# Minibinder design against a cytoplasmic protein from Erysipelotrichaceae

The target is a cytoplasmic protein from Erysipelotrichaceae, or possibly one domain of it.

Target sequence: MVTDKLEKLKERINNPDFLNNKGLSNEVGIHVFCYDPKEEMIVKDFVRRLKNDHSLNCHIVEFDLYKSFLKALENEGILDEVAEVEREVSKEELLDSLDTDLEALMEAAEIGDLELGKDLLLLTGIGDVFPFVRAHYVLNALQQEVEVPVIAFYPGTYNGRDLKLFNKIDDKNYYRAFSLF

Starting binder: MFYILNYYIFRVIDRMEGDLDELEEFLKNLFLKAEKFLKEKKEEGDISEDELEEELDEFLKKNVDEFLEKQ

Computed backbone of the complex, before any changes:
């Protein structure tokens, strides 16, 4: 039951050892919470409730990849000028303009400096942002950019090696993350 | 508008059995077409939010159905 797993997750994020990446042998705590894509709204509601729960021992920072992607495109003016850009550049160049790196995504999300032991980064919107930003790219890039624990809410499966988005799409091997249930 | 486009993206992913590269290219182009469609409709004026959603839904459905029939 996803609700049972979500309650256990809530207990775990209040643990100071979890918040300080204890027991991970010098690795950043990048954790994957897998769920059935049909449960998306339950998971989104849980994240919303966590952000509003002032009793937590941590500060929740949500990194919604889809909202960040749209904002990054808006910052570059791409969304307002699609028709004009299409006429002036090739289709390949227009598709390339949708490529968005982690720096642009984090800037658009207003993700600032994060504090180990205090901040918990929730990575959301993984399903919504496909195919524009791939989960394995973000997880690999975050590993080198943050020192706080990360929980990626992944609509699919992860067996510690292979990510499968929507239980169908091979999202490349990523064996540096920990499975949360 | 986000919800309408996302619905069709998920529908393609659910039904897709072919080349992942073709899927990704189609979805990226669909996004661009949807944004262009919405901008052009808003510039024409005198369209309600409900009417815009209905026209976007029909536009996306046509593009998605054509893609899936080729699979």
């Amino acid at each position: 039951m996803v609700t049972d797993k979500l309650e256990k997750l809530k207990e775990r994020i209040n643990n100071p050892d979890f918040l300080n990446n204890k027991g991970l042998s010098n690795e950043v705590g990048i954790h994957v919470f897998c769920y059935d894509p049909k449960e998306e709204m339950i998971v989104k509601d849980f994240v919303r409730r966590l952000k509003n729960d002032h009793s937590l021992n941590c500060h929740i920072v949500e990194f919604d990849l889809y909202k960040s992607f749209l904002k990054a495109l808006e910052n570059e003016g791409i969304l307002d000028e699609v028709a004009e850009v299409e006429r002036e550049v090739s289709k390949e160049e227009l598709l390339d303009s949708l490529d968005t790196d982690l720096e642009a995504l984090m800037e658009a999300a207003e993700i600032g400096d994060l504090e180990l032991g205090k901040d918990l980064l929730l990575l959301t919107g993984i399903g919504d942002v496909f195919p524009f930003v791939r989960a394995h790219y973000v997880l690999n890039a975050l590993q080198q950019e943050v020192e706080v624990p990360v929980i990626a809410f992944y609509p699919g499966t992860y067996n510690g090696r292979d990510l499968k988005l929507f239980n169908k799409i091979d999202d490349k091997n990523y064996y540096r993350a920990f499975s949360l249930f | 508008m986000f919800y309408i486009l996302n619905y069709y993206i998920f529908r393609v992913i659910d039904r897709m059995e072919g080349d992942l590269d073709e899927l990704e290219e189609f979805l990226k182009n669909l996004f661009l077409k949807a944004e262009k469609f919405l901008k052009e409709k808003k510039e024409e004026g005198d369209i309600s939010e409900d009417e815009l959603e209905e026209e976007l839904d029909e536009f996306l459905k046509k593009n998605v159905d054509e893609f899936l029939e080729k699979q």

All structures and changes in binding described here come from computation, not measurement.

## The binder's two interface helices

The F2L/M16L/L20I design scores about level with the starting binder, which remains the baseline. In binder helix 1, Phe2 rests against target Tyr66, while Leu2 makes a backbone hydrogen bond to that residue and packs on target Leu70. Leu16, in the loop between the helices, adds a backbone hydrogen bond to target Lys168, but binder Asp14 loses its salt bridge to the same lysine. In helix 2, Ile20 touches target Ile169 just as Leu20 does. The gains and losses may simply cancel.

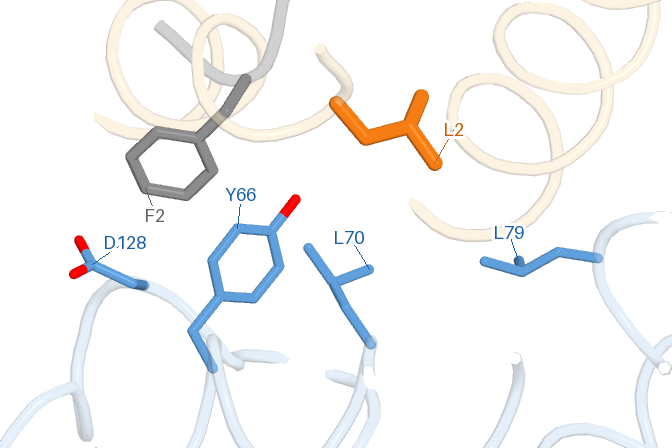
F2L near target Tyr66, Leu70, Leu79 and Asp128, with the old side chain gray, the new one orange and target residues blue. Each close-up shows one of several predicted models, with close polar atoms joined by dashes; the text counts only contacts that most of the models share.

L32K is predicted to impair binding. In the baseline, Leu32 of helix 2 lies against target Leu94 and Leu98. The variant has no reliable pose, so any explanation rests on the old contacts: a charged amine is probably costly to bury among leucines.

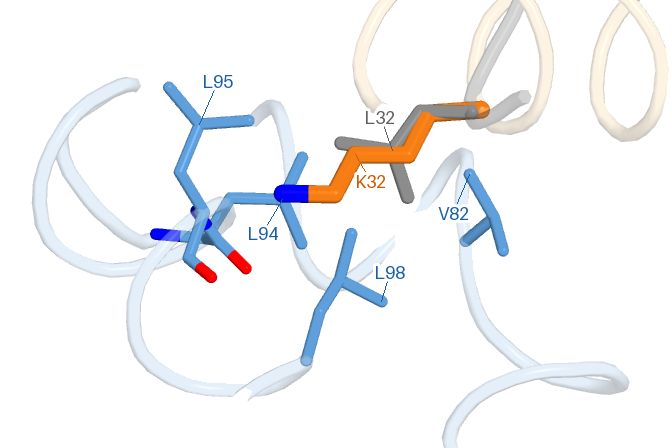
L32K laid onto the baseline pose, with target Val82, Leu94, Leu95 and Leu98.

F10V/K28Q/K36D also scores below the baseline, and its placement on the target is uncertain. Valine is much smaller than the binder's Phe10, which packs on target Phe166. Glutamine puts a polar amide where Lys28 lies along target Pro131 and Phe132. Asp36 brings a negative charge to a site where lysine pairs with target Glu86. Any of these could contribute.

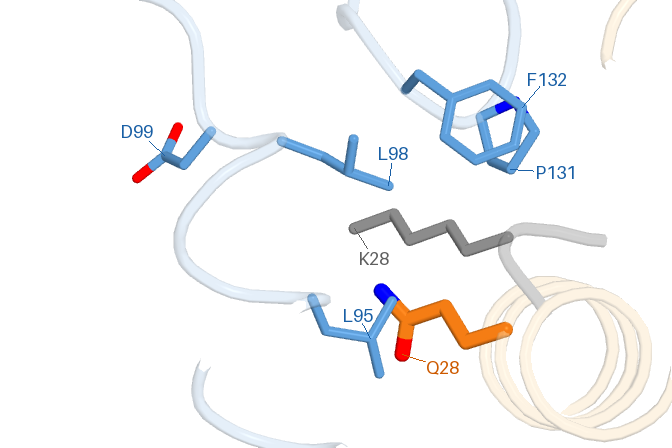
K28Q with target Leu95, Leu98, Asp99, Pro131 and Phe132.

With N6D/L23V/L27Y, the design is predicted to bind far worse. No dependable pose emerges, but the baseline suggests several possible causes. Binder Asn6 grazes target Asp128, so aspartate could introduce repulsion. Binder Leu23 and Leu27 both pack on target Phe130, with Leu27 also meeting Pro131. Shortening one and giving the other a bulky, hydroxyl-bearing ring may spoil that fit.

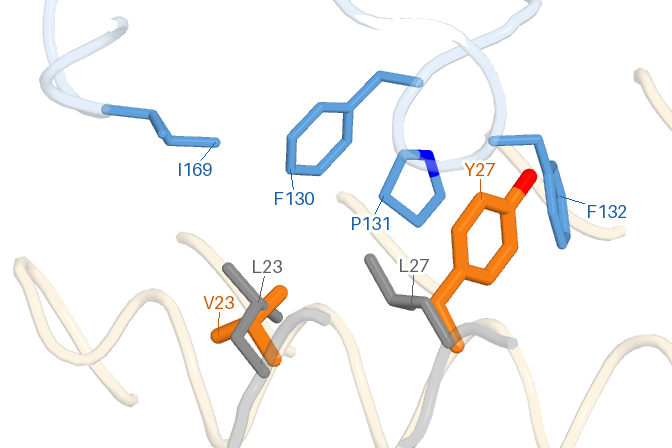
L27Y and L23V with target Phe130, Pro131, Phe132 and Ile169.

N6K/F10Y/L32D is expected to reduce affinity, and the complex cannot be modelled with confidence. Lys6 might in principle complement target Asp128, while Tyr10 adds a hydroxyl to the ring facing target Phe166. Asp32 again places a charge by target Leu94 and Leu98. That echoes L32K with the opposite sign, although the other replacements may share the blame.

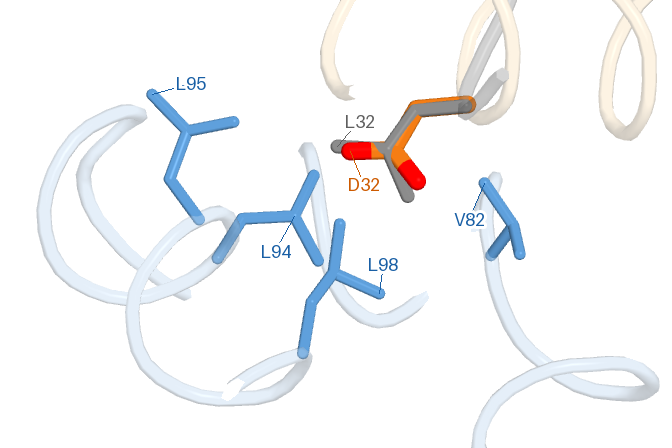
L32D superimposed on the baseline pose, beside target Val82, Leu94, Leu95 and Leu98.

## The surfaces around target Lys91 and Met41

K28M is predicted to improve binding by a large margin and becomes the baseline. Met28 keeps the lysine's contacts with target Pro131 and Phe132 and adds packing on Lys91, Leu94 and Leu95. Methionine is similarly long and flexible but uncharged, which probably lets it settle into this largely hydrophobic site without the cost of stripping water from an amine.

The rest of the interface shifts too. Binder Tyr3, Leu5 and Asn6 pick up target Met41, Tyr66 and Glu40, respectively, while a few helix 2 contacts disappear, including that of binder Leu32 with target Leu98.

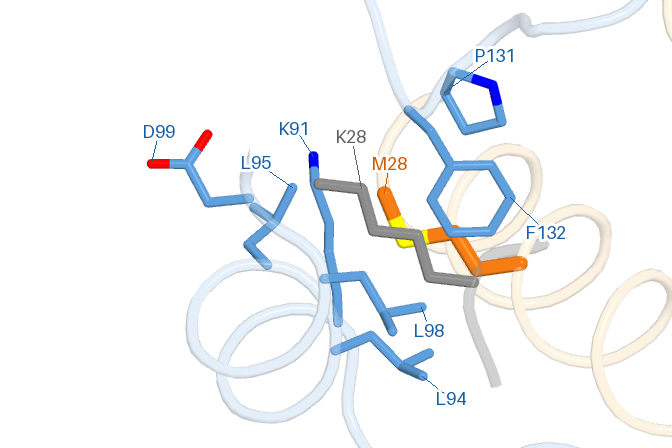
K28M among target Lys91, Leu94, Leu95, Leu98, Asp99, Pro131 and Phe132.

Shortening a helix 2 side chain with E25D gives a design that scores below this new baseline. Binder Glu25 packs on target Ser90 and Lys91 and hydrogen-bonds to the Lys91 backbone, despite the nearby negative charge of target Glu92. Aspartate keeps the hydrogen bond but not the packing, and binder Leu23 and Glu24 lose touch with target Phe130. In this setting, the lost packing seems to outweigh any relief from repulsion.

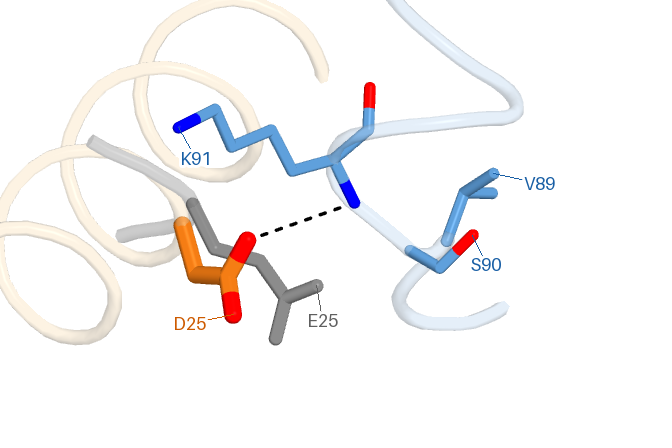
E25D beside target Val89, Ser90 and Lys91.

Y3M leaves predicted binding essentially unchanged and is not kept. Near the start of helix 1, Tyr3 touches target Met41, and methionine holds that contact while also reaching target Lys44. The aromatic ring appears dispensable here.

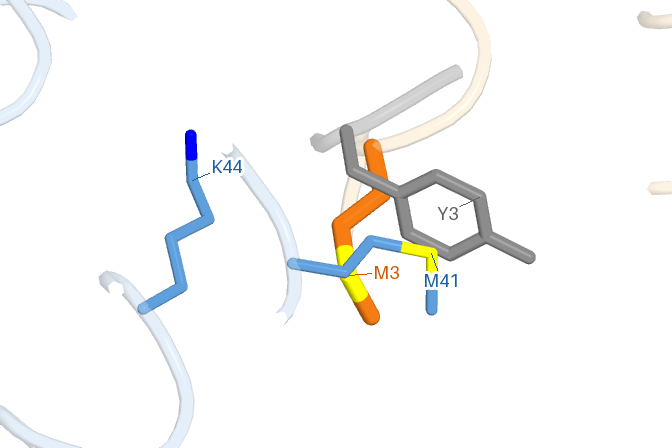
Y3M with target Met41 and Lys44.

The E24D design is predicted to bind worse. Binder Glu24, in helix 2, forms salt bridges with target Lys91 and Arg134 and packs on Lys91, Phe130 and Pro131. Aspartate preserves the salt bridges but no longer reaches Phe130, which binder Leu23 also leaves. A new hydrogen bond from binder Glu35 to target Tyr66 does not make up the difference. Glutamate's extra methylene seems to matter even when the charge pairing is intact.

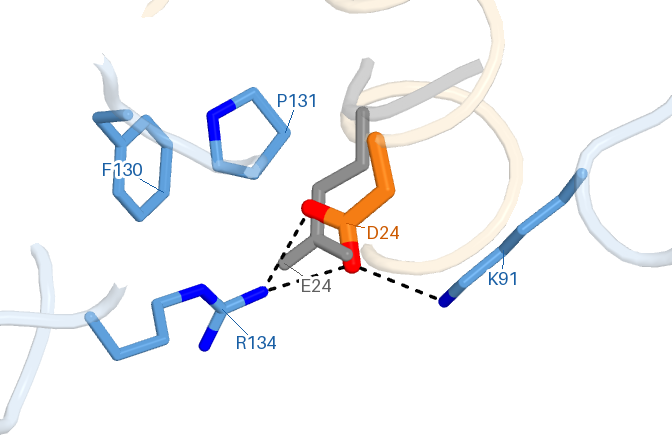
E24D with target Lys91, Phe130, Pro131 and Arg134.

## The binder loop and the patch around target Phe130

M16S is expected to enhance affinity, so the baseline now carries K28M/M16S. In the binder's loop, Met16 has no stable partner, whereas Ser16 makes a backbone hydrogen bond to target Lys168. Farther away, binder Glu35 engages target Tyr66 and Leu70 and binder Lys33 meets target Glu88, though some hydrophobic contacts are lost.

Leu16 forms the same backbone bond in the earlier design that shows no net gain, so the bond alone is an incomplete explanation. A small polar residue may simply suit this loop better.

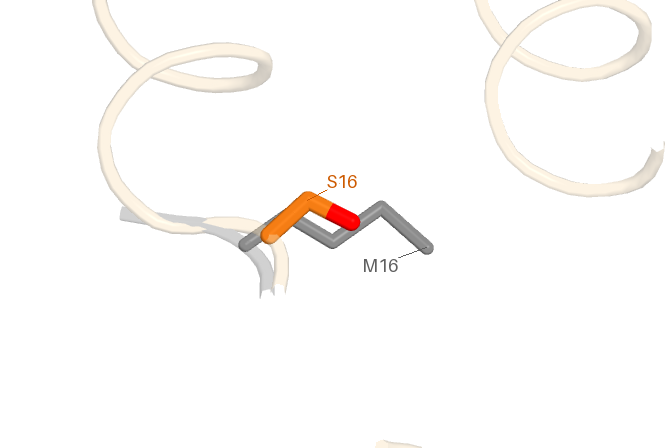
M16S, with no target residue close enough to be drawn.

Tried on the Ser16 baseline, E24D is again predicted to impair binding. The salt bridges to target Lys91 and Arg134 survive and the contact with target Phe130 is lost, as before, although binder Leu27 gains target Pro131. Seeing this on two backgrounds strengthens the inference that position 24 needs length as well as charge.

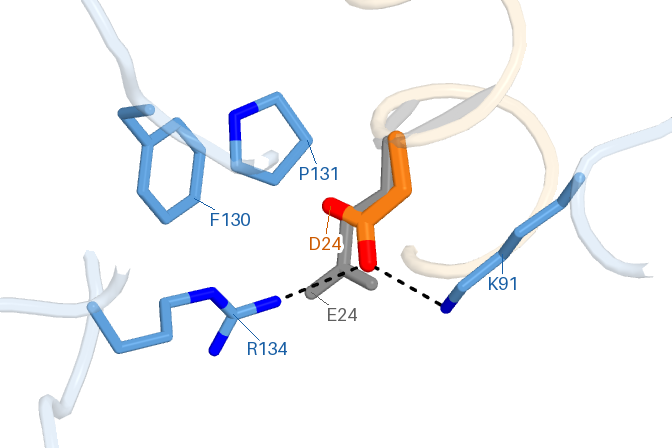
E24D in the Ser16 background, with target Lys91, Phe130, Pro131 and Arg134.

D21Y/L27W/F31I, all in helix 2, scores below the baseline. Tyr21 exchanges the aspartate's salt bridge to target Lys91 for packing on Lys91 and Glu92 and a hydrogen bond to Glu92. Trp27 meets only target Phe130, as the smaller leucine does. Ile31 retains target Tyr66 and Phe132 but loses Phe69, and binder Asn6 gives up its hydrogen bond to target Asp128. The missing salt bridge and the less complete filling of the aromatic site are both plausible causes.

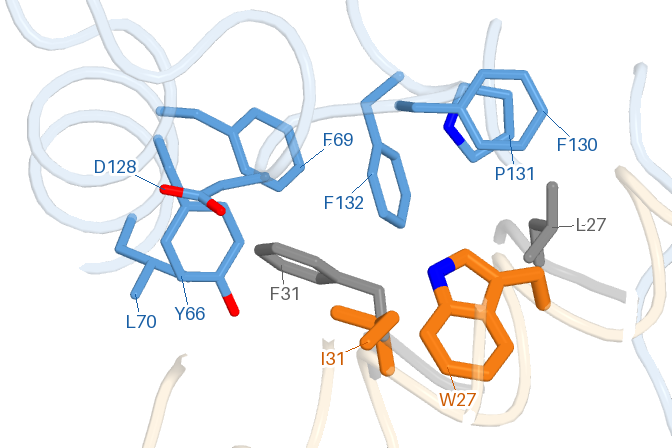
F31I and L27W with target Tyr66, Phe69, Leu70, Asp128, Phe130, Pro131 and Phe132.

## Helix 1 and the sites facing helix 2

For L5F, the prediction is worse binding. Leucine and phenylalanine at this helix 1 position both merely brush target Tyr66, so the ring gains nothing directly. Meanwhile binder Phe31 loses its packing on Tyr66, and binder Glu35 its hydrogen bond to it. The extra bulk may disturb that neighbourhood, despite new contacts from binder Phe31 to target Leu73 and from binder Leu32 to target Val85 and Val89.

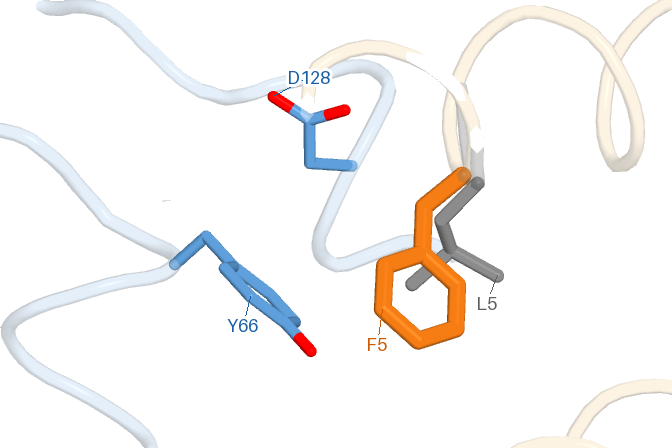
L5F near target Tyr66 and Asp128.

N6Y/L20Q/K36A is predicted to bind better, and all three replacements pass into the baseline. Binder Asn6 touches target Glu40 and hydrogen-bonds to Asp128. Tyr6 instead hydrogen-bonds to the backbone of target Pro37 and packs against Pro37, Glu40, Gly127, Asp128, Pro155 and Phe166. Its neighbour Tyr7 now engages target Lys38 and Met41.

In helix 2, Gln20 packs on target Ile169, which Leu20 only skims, and Ala36 rests on target Val82 in place of the lysine's contacts with Ala83. Tyr6 is an appealing explanation, since it offers both a broad ring and a hydrogen-bonding group, but no design tests it alone.

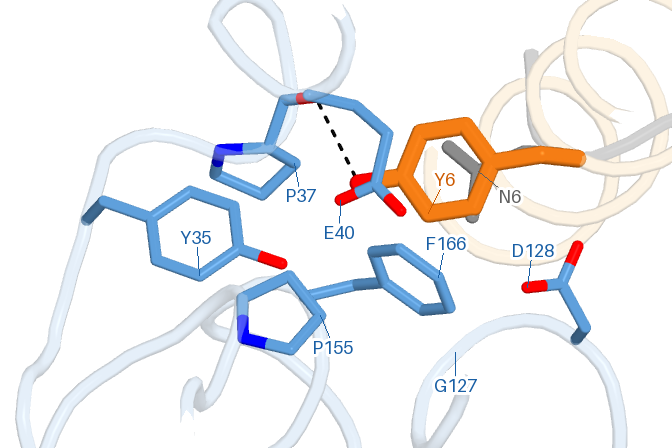
N6Y among target Tyr35, Pro37, Glu40, Gly127, Asp128, Pro155 and Phe166.

Y3M/Q20L/F31Y is expected to reduce affinity. Binder Met3 touches target Glu40 and Met41 rather than Met41 and Lys44, and the restored Leu20 hardly reaches target Ile169. Tyr31 keeps target Tyr66, Phe69 and Phe132 but loses Leu73, while binder Tyr6 slips away from target Asp128 and Pro155. Since Y3M alone is neutral on an earlier baseline, suspicion falls on the other two. A hydroxyl could be awkward in the hydrophobic site around position 31.

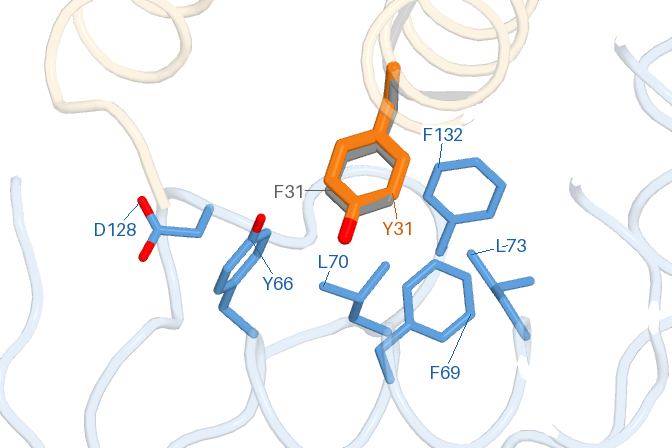
F31Y with target Tyr66, Phe69, Leu70, Leu73, Asp128 and Phe132.

Y7Q/D14E/E25D scores on a par with the baseline and is not carried forward. Binder Gln7 abandons the tyrosine's contacts with target Lys38 and Met41, Glu14 keeps the backbone hydrogen bond to target Lys168, and Asp25 only grazes target Lys91. Binder Ile13 and Ser16 gain backbone hydrogen bonds to target Lys168. These might offset the losses, but the contacts do not clearly explain why E25D is tolerated here and unfavorable by itself.

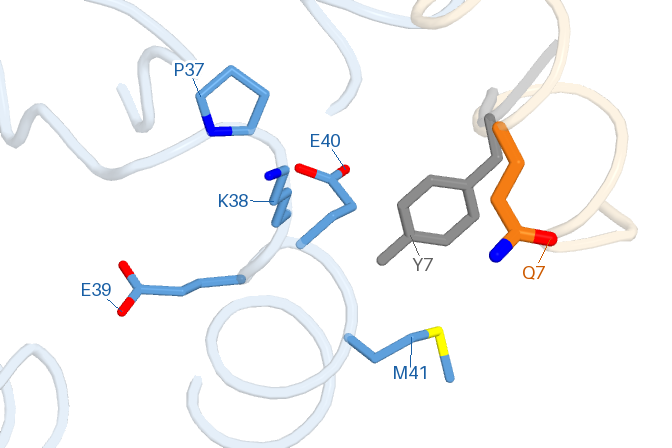
Y7Q beside target Pro37, Lys38, Glu39, Glu40 and Met41.

Y3R/E24K/L32N is predicted to impair binding severely, and it yields no trustworthy pose. Judging from the baseline, binder Arg3 would bring positive charge near target Lys44, and Lys24 would face target Lys91 and Arg134 with the same charge as theirs. Asn32 would put a polar amide where leucine contacts target Leu73, Val82, Leu94 and Phe132. Each is a plausible liability, and their effects cannot be separated.

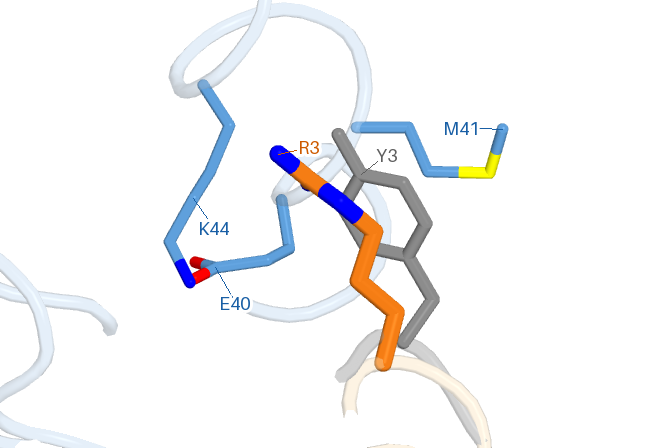
Y3R laid onto the baseline pose, with target Glu40, Met41 and Lys44.

## The complex as a whole

The best design overall carries N6Y/M16S/L20Q/K28M/K36A. It is predicted to bind far better than the starting binder, and its interface is modelled with confidence.

Final binder: MFYILYYYIFRVIDRSEGDQDELEEFLMNLFLKAEAFLKEKKEEGDISEDELEEELDEFLKKNVDEFLEKQ

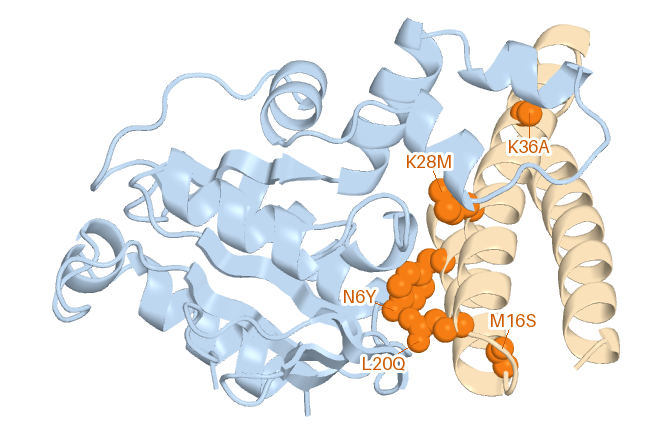
The final complex, with the target pale blue, the binder pale orange and side chains that differ from the start as orange spheres.

## What the target asks of a binder

Above all, the predictions favor hydrophobic side chains along helix 2. Met28, against target Leu94, Leu95, Pro131 and Phe132, gives the largest gain from a single replacement. Leu32 fills the neighbouring site, and every design with a charged or polar residue there scores lower. Phe31 by target Tyr66 and Phe69, and Leu27 on target Phe130, are also worth keeping, though their alternatives appear only in combinations.

Beside these, the predictions favor Glu24, which is long enough to touch target Phe130 while pairing with Lys91 and Arg134. Binder Asp21 also pairs with Lys91, and Glu25 is preferred to aspartate when tested alone.

In helix 1, the modelled interface relies on Tyr6 and Phe10 near target Pro37 and Phe166, and on Ile13 against target Phe130 and Ile169. Tyr6 shares its support with Gln20 and Ala36. Binder position 3 accepts tyrosine or methionine, and the loop favors serine over methionine at 16, although Ser16 has no steady target contact in the final model.

The predictions argue against charge in the hydrophobic sites at binder positions 28 and 32, against shortening Glu24 and probably against reversing its charge, and against replacing Leu5 with a bulkier phenylalanine.